Target sequence, a DUF1440 domain-containing protein from Georgenia: MRTDLVQDAAATVVAGVGASWVMNRATTAFQARQSAESRRREEEASSDVAYAALVQQAAALVGGRLDPGTAERLGLAFHYAMGTALVPGYVLLRRRLGLRPVPAGLVLGLSVSVVVDEVANPLVGSAAPPGDYPLASHLRGLVGHVAFGLAVPVLFEATTALLRRLSRP

Starting sequence, a 67-residue minibinder: MRRRRSRDDRILDEFFRNHRKLRRRFFRKFRKSKKKGDPNPAYWAVVLLILDIFGYTIQLLTRIVEL

A model of the two together, with the target as the first chain:
Amino acid sequence: MRTDLVQDAAATVVAGVGASWVMNRATTAFQARQSAESRRREEEASSDVAYAALVQQAAALVGGRLDPGTAERLGLAFHYAMGTALVPGYVLLRRRLGLRPVPAGLVLGLSVSVVVDEVANPLVGSAAPPGDYPLASHLRGLVGHVAFGLAVPVLFEATTALLRRLSRP
Amino acid sequence: MRRRRSRDDRILDEFFRNHRKLRRRFFRKFRKSKKKGDPNPAYWAVVLLILDIFGYTIQLLTRIVEL
């Protein structure tokens, strides 16, 4: 029953923001290694999944629309917020299921990747040629969520270790 | 199961109080934008959404830790 909830909250924010950044870097690196043709096909089909499009949908619910630059900035902020919202799942896997840090992070990242794939399948089927698009999108998503899942335990445990060191009497 | 109040509990109470205060400030900006017809009441709506995601995340974390 010895929990430091403030340290856990700080570690949640650091890990969520940091792992989201790592995920962005990993998917960008994967995309840079794709062929130009594969990338064009993916961009045409996947433009509907961009974070800016998601925040434009939220804006539409209140009858508004954002300029594209603002939608991109708020879309990025939304991505970091959602990544942070997933970190309590890591804490659950660690403390209620007893998983070690790396397995807990991988279970989290892979579980999110599966959920994203189930959402993305209808969009790909309606917009993209079969085969090339779904595979490239799934691999890029998998790479990103594995990177996220590995970054969460590293950042969370490093942050909690640092905060314990700073709290020493 | 009972816990003594701690420094951490006071800090978290202050966090949620400040979060509600900031949410009210942003909601007033949202209402002002709608009244004036000023550009982008949707901006404040999305900012409020993002703020609420962070607040929900900390609430969820406290529920998980307290289980």

The site is a largely helical, nonpolar surface. The binder's second helix runs along it, from target Ala59, Val62 and Leu74, past Phe78 and Ala81, to Pro88, Val91 and Leu92. The binder's first helix meets target Leu5 and Val6.

Every structure and outcome here comes from computation, and none from measurement. Each mutant is made from the working design, the best so far, and compared with it.

## Mutant 1

Problem: If the working design acquires p.Asp8Leu in its first helix, which way is binding predicted to move?

Solution: Downward, so the mutation is dropped. Binder Asp8 rests against target Val6, near the like charge of target Asp4. Leucine keeps the Val6 contact and removes the repulsion, while binder Val46 gains target Ala59. These changes look favorable and do not explain the loss.

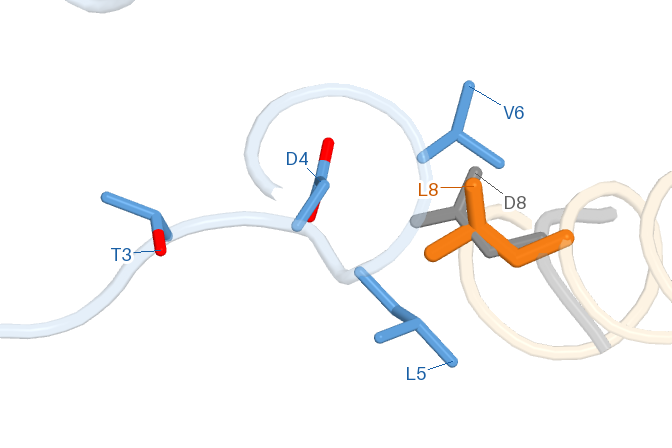
The p.Asp8Leu mutation, with the old side chain gray, the new one orange, and target Thr3, Asp4, Leu5 and Val6 blue. Here and below, any dashes link polar atoms that lie close in one sampled model; the discussion ignores those that don't recur across predictions.

## Mutant 2

Problem: Does p.Ala42Ile, in the second helix, leave predicted binding intact?

Solution: No, it impairs it severely. Binder Ala42 fits against target Ala59 and Gly64. Isoleucine trades Gly64 for target Val62, while binder Ala45 loses Val62 and binder Val46 loses target Val55. The branched side chain probably wedges this end of the helix away.

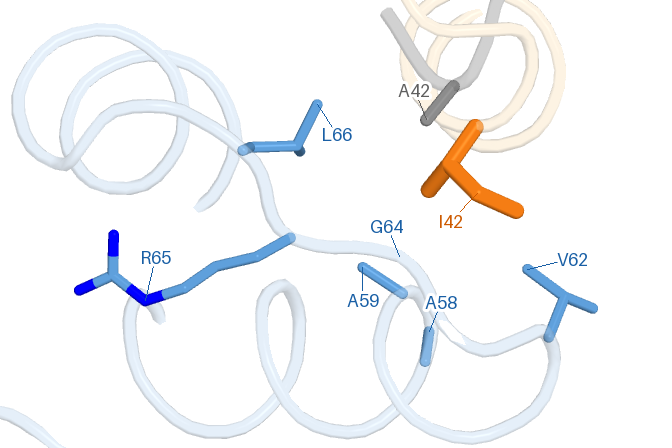
The p.Ala42Ile mutation beside target Ala59, Val62 and Gly64.

## Mutant 3

Problem: Is the second-helix mutant with p.Ala42Trp and p.Val46Ile predicted to bind less well than the working design?

Solution: Yes, far less well. Binder Ala42 had fitted against target Ala59 and Gly64, and binder Val46 against target Val55 and Leu74, but the mutant cannot be placed reliably. Crowding by tryptophan would agree with mutant 2, though neither mutation is tested alone.

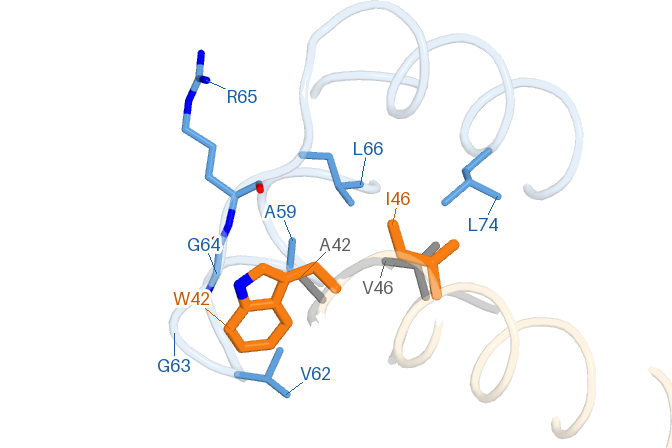
The p.Ala42Trp and p.Val46Ile mutant laid onto the earlier pose, near target Ala59, Val62, Gly64 and Leu74.

## Mutant 4

Problem: Suppose the first helix acquires p.Leu12Val and the second p.Ala42Tyr. Where does predicted binding go?

Solution: Sharply downward, and no trustworthy bound arrangement emerges. Valine shortens a side chain that touched target Leu5, and tyrosine puts a ring where alanine sat. Bulk at binder position 42 is again a suspect, but valine may contribute.

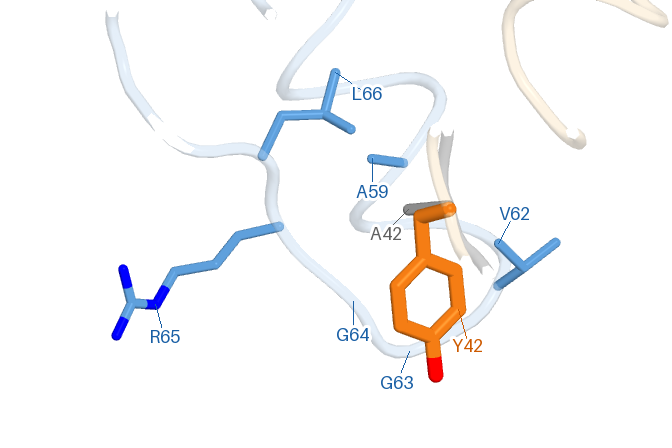
The p.Ala42Tyr mutation near target Ala59, Val62 and Gly64.

## Mutant 5

Problem: Does modelled binding stay intact with p.Ile53Lys, midway along the second helix?

Solution: No, it weakens. Binder Ile53 lies against target Phe78, Ala81 and Met82, whereas lysine keeps only Met82. Binder Asp8 gains a hydrogen bond to the target Leu5 backbone, and binder Ala42 reaches target Leu66. These gains apparently cannot offset lost packing and a charge on a nonpolar patch.

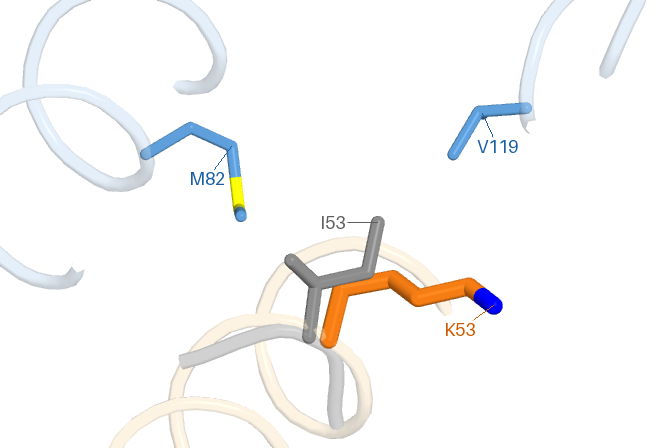
The p.Ile53Lys mutation near target Met82 and Val119, with the old binder laid onto the new pose.

## Mutant 6

Problem: Is the p.Arg3Lys mutant expected to bind less well than the working design?

Solution: No, about as well. Binder position 3 lies in the N-terminal loop, where neither positively charged side chain makes lasting contact with the target. Mutations that merely tie are not carried forward.

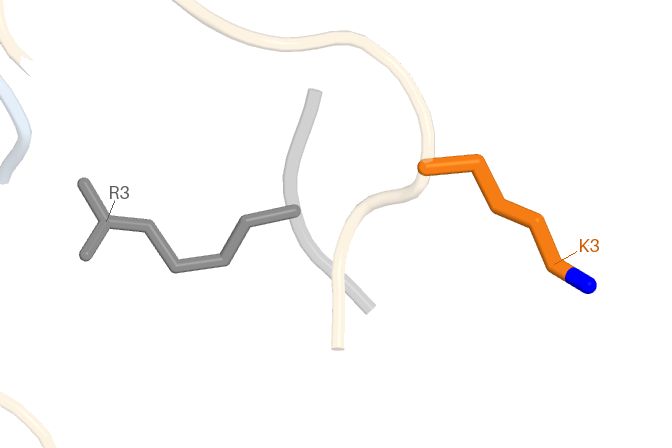
The p.Arg3Lys mutation, with the old binder laid onto the new pose and no target residue close enough to draw.

## Mutant 7

Problem: With p.Asp8Ala and p.Ile53Tyr together, which direction does computed binding take?

Solution: Steeply downward. Alanine only grazes target Val6, which aspartate had leaned on. Tyrosine keeps target Phe78, Ala81 and Met82 and adds Ala85, but touching more residues need not mean fitting better. The ring may be too large, the loss of binder Asp8 may be costly, or both.

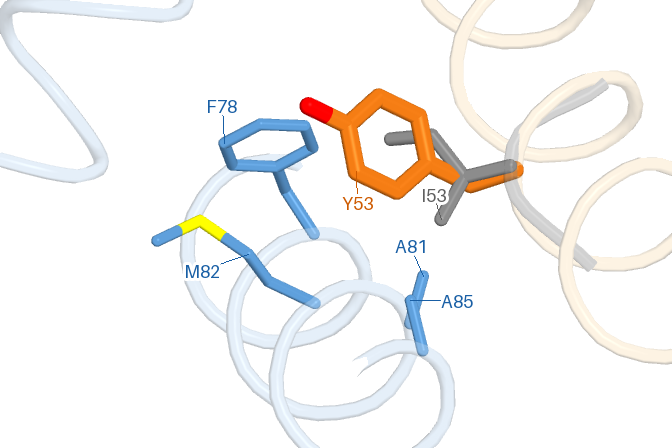
The p.Ile53Tyr mutation beside target Phe78, Ala81, Met82 and Ala85.

## Mutant 8

Problem: Does p.Leu67Lys, at the binder's C-terminus, leave predicted binding intact?

Solution: Yes, essentially untouched. Leucine and lysine both just brush target Arg96. The added positive charge probably has room to avoid the arginine.

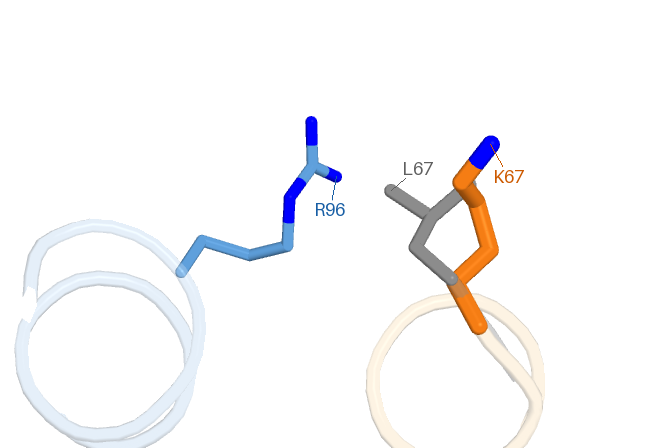
The p.Leu67Lys mutation near target Arg96.

## Mutant 9

Problem: Is a mutant carrying p.Asp8Ile and p.Leu61Ser predicted to bind less well?

Solution: Yes, much less well, and its position on the target is uncertain. Binder Leu61, late in the second helix, had nestled among target Asp8, Ala9 and Val91. Small, polar serine would probably leave that space unfilled, although replacing binder Asp8 may also hurt.

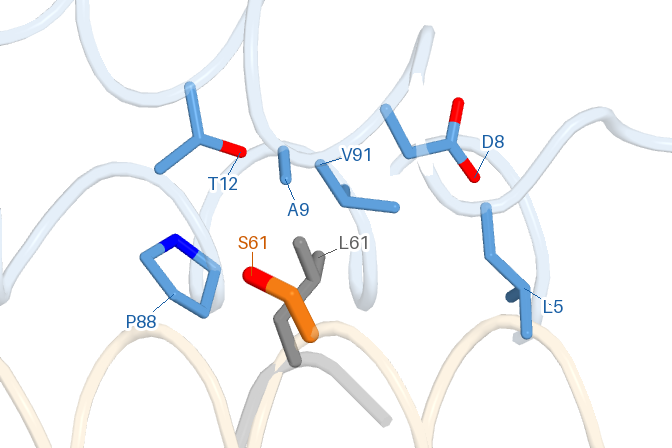
The p.Leu61Ser mutation among target Asp8, Ala9, Pro88 and Val91.

## Mutant 10

Problem: If the working design acquires p.Arg3Gln and p.Val46Met, which way does modelled binding move?

Solution: Probably nowhere. Binder position 3 still has no stable partner. Methionine keeps valine's contacts with target Val55 and Leu74 and adds Ala58, while binder Ala42 reaches target Leu66. This patch seems to accept a longer, flexible nonpolar chain without rewarding it.

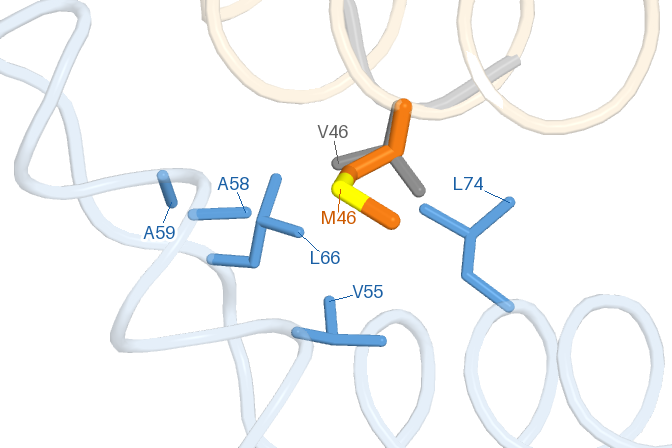
The p.Val46Met mutation beside target Val55, Ala58 and Leu74.

## Mutant 11

Problem: Do p.Ile53Thr and p.Thr57Gly, one helical turn apart, leave predicted binding intact?

Solution: Yes, and they improve it, so both enter the working design. Binder Thr53 retains target Phe78, Ala81 and Met82. Binder Thr57 had pressed on target Thr84, Ala85 and Pro88, while glycine only skims the last two.

Elsewhere, binder Val46 gains target Ala59, binder Leu61 gains target Pro88, and binder Phe54 exchanges target Ala81 for Val13. Less bulk in the middle may let the helix settle better, but neither mutation can be credited alone.

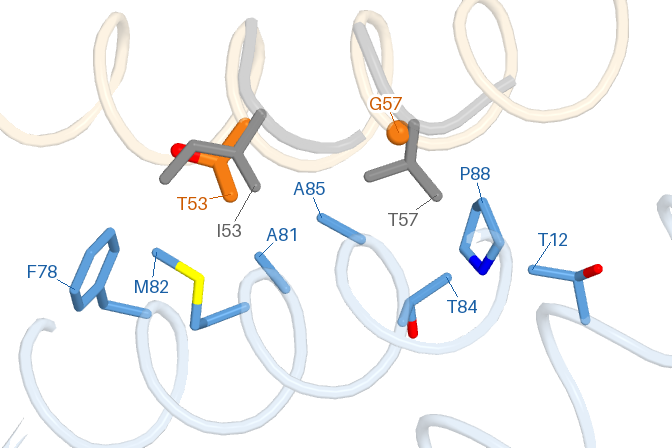
The p.Ile53Thr and p.Thr57Gly mutations facing target Phe78, Ala81, Met82, Thr84, Ala85 and Pro88.

## Mutant 12

Problem: With p.Tyr43Leu and p.Ala45Tyr early in the second helix, is the mutant expected to bind less well than the working design?

Solution: Yes, less well. Binder Tyr43 had covered target Thr70 and Leu74, which leucine hardly reaches. Binder Tyr45 keeps target Val62 and adds Ala58, binder Leu12 gains target Val6, and binder Asp8 no longer sits close to target Asp4. Losing the ring at 43 may outweigh all this, or the ring at 45 may fit poorly.

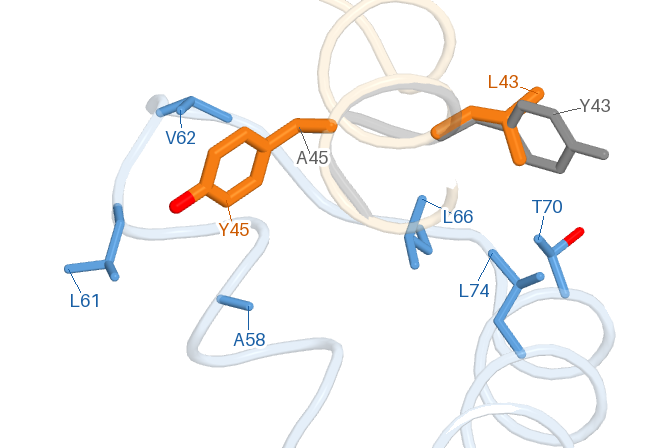
The p.Tyr43Leu and p.Ala45Tyr mutations near target Ala58, Val62, Thr70 and Leu74.

## Mutant 13

Problem: Suppose the working design takes on p.Thr53Val. Where does computed binding go?

Solution: It stays about level, and binder Thr53 remains. Valine is similar in shape and keeps target Ala81 and Met82, though it loses Phe78. The threonine hydroxyl therefore seems unnecessary here.

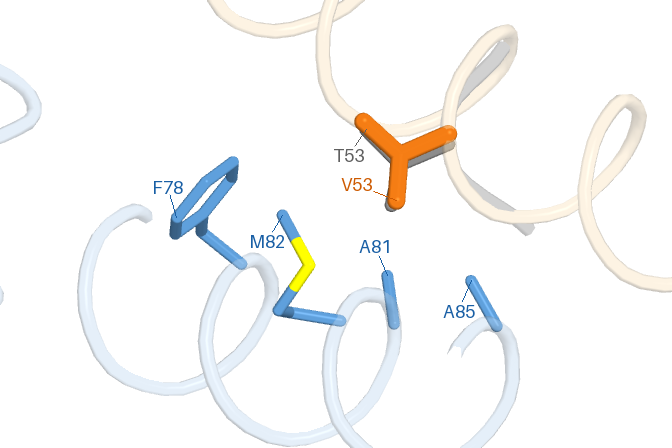
The p.Thr53Val mutation beside target Phe78, Ala81 and Met82.

## Mutant 14

Problem: Does p.Leu12Met, in the first helix, preserve predicted binding?

Solution: Yes, and it strengthens it, so Met12 joins the working design. Leucine touched only target Leu5, whereas methionine spans Leu5, Val6 and Ala9. Binder Val65 also gains target Asp8. The longer, unbranched chain probably follows this nonpolar helix face more closely.

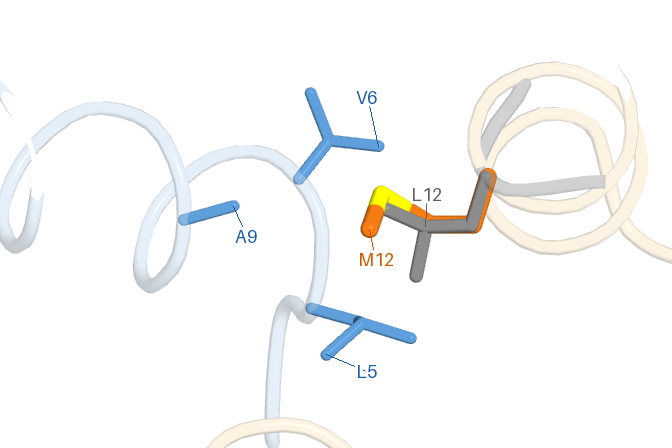
The p.Leu12Met mutation against target Leu5, Val6 and Ala9.

## Mutant 15

Problem: Is the first-helix mutant p.Phe30His predicted to bind less well than the working design?

Solution: Yes, far less well. In the working design, binder Phe30 rests on target Val62, while the mutant has no dependable placement. The smaller, more polar ring may weaken that contact or the binder's own fold, and the contacts cannot tell which.

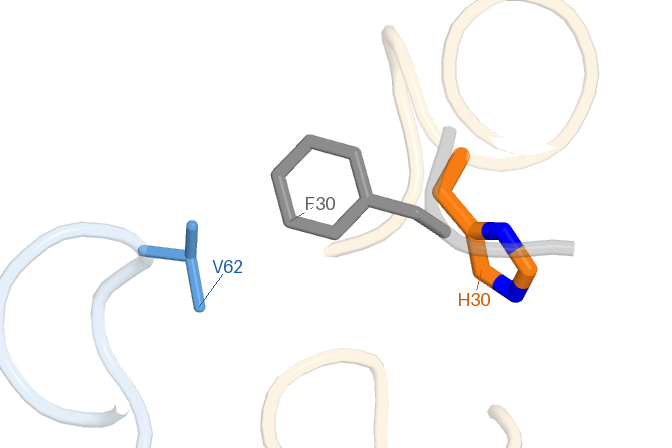
The p.Phe30His mutation beside target Val62.

## Mutant 16

Problem: If the first helix acquires p.Lys35Arg and the second p.Leu61Thr, which way does predicted binding move?

Solution: Downward. Neither side chain at binder position 35 engages the target steadily. Binder Thr61 keeps target Asp8 and touches and hydrogen-bonds to Thr12, but gives up leucine's contacts with Ala9, Pro88 and Val91. Binder Phe54 and Ile58 gain target Ala81 and Val13, respectively. Lost nonpolar packing at 61 is the likelier cause, though it is not isolated.

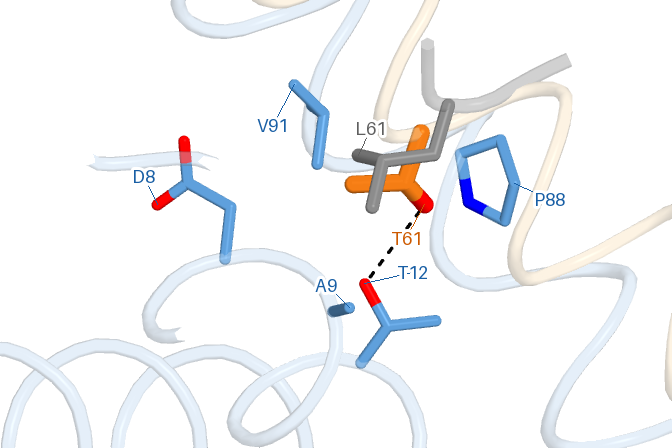
The p.Leu61Thr mutation among target Asp8, Ala9, Thr12, Pro88 and Val91.

## Mutant 17

Problem: Does p.Tyr43Phe leave modelled binding intact?

Solution: Yes, practically unchanged, and binder Tyr43 stays. Phenylalanine lies against target Thr70 and Leu74 just as tyrosine does, suggesting that the ring supplies the contact and the hydroxyl adds little.

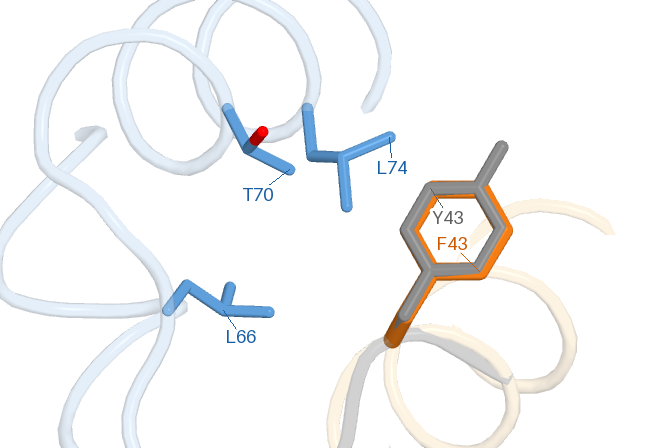
The p.Tyr43Phe mutation near target Leu66, Thr70 and Leu74.

## Mutant 18

Problem: Is a mutant with p.Met12Ile and p.Val65His expected to bind less well?

Solution: No, about equally well, and neither mutation is kept. Isoleucine holds target Leu5 and Val6 but loses Ala9. At the end of the second helix, binder Val65 had touched target Leu5 and Asp8. Histidine keeps Leu5 and hydrogen-bonds to target Asp8 and the Thr3 backbone. A loss and a gain may cancel, or both mutations may be neutral.

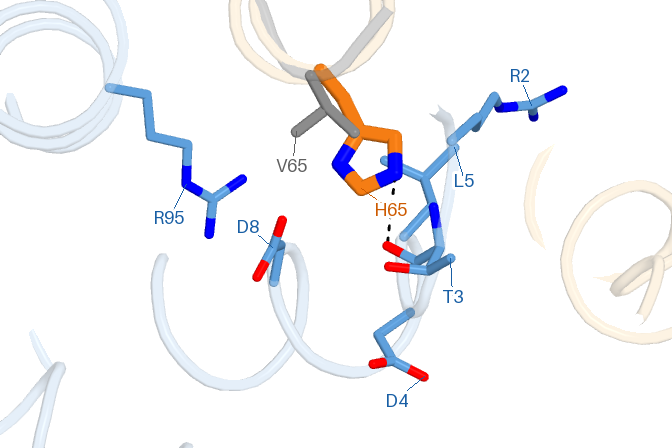
The p.Val65His mutation beside target Thr3, Leu5 and Asp8.

## Mutant 19

Problem: If the working design acquires p.Met12Tyr and p.Ile64Phe, where does computed binding go?

Solution: Far downward. Tyrosine keeps target Leu5, Val6 and Ala9 and adds a hydrogen bond to the Leu5 backbone. Late in the second helix, phenylalanine keeps target Pro88 and Leu92 but loses Val91, and binder Thr62 loses target Leu5. Either ring, or both, may be too bulky for this end of the interface.

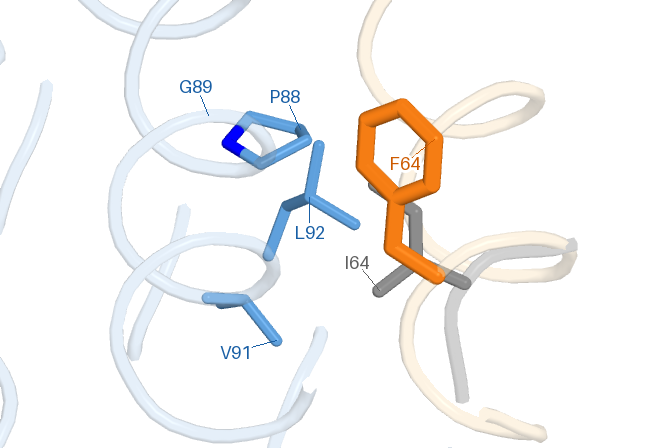
The p.Ile64Phe mutation near target Pro88, Val91 and Leu92.

## The resulting design

The best design overall carries p.Leu12Met, p.Ile53Thr and p.Thr57Gly, and is predicted to bind better than the start.

Final sequence: MRRRRSRDDRIMDEFFRNHRKLRRRFFRKFRKSKKKGDPNPAYWAVVLLILDTFGYGIQLLTRIVEL

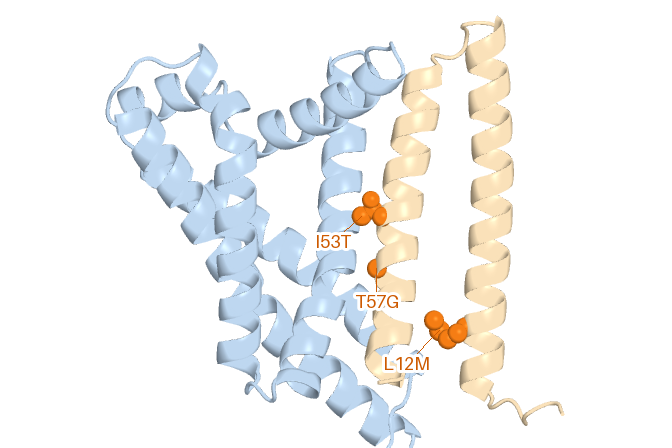
The whole final complex, with the target pale blue, the binder pale orange and the side chains that differ from the start as orange spheres.

The predictions favor a long, mostly nonpolar helix face with small residues where it seems to approach the target most closely. These are binder Ala42, opposite target Ala59 and Gly64, and the binder pair Thr53 and Gly57, along the target stretch from Phe78 to Pro88. Valine serves about as well at 53.

Larger nonpolar side chains appear to carry the rest. The models favor an aromatic ring at binder 43 for target Thr70 and Leu74, and valine or methionine at binder 46. Binder Leu61 and Ile64 cover target Pro88 and Val91. Binder Leu49, Ile50 and Phe54 also line the interface, but are untested.

On the binder's first helix, the predictions favor flexible Met12 across target Leu5, Val6 and Ala9, and binder Phe30 against target Val62. They also favor keeping binder Asp8 despite the nearby like charge, perhaps because it can hydrogen-bond to the backbone of target Leu5 and Val6, as it does in the final model.

Single mutations argue against extra bulk at binder 42, lysine at 53, histidine at 30 and leucine at 8. Paired mutations suggest, less firmly, avoiding small polar residues at 61, tyrosine at 53, leucine at 43 with tyrosine at 45, and aromatic rings at both 12 and 64.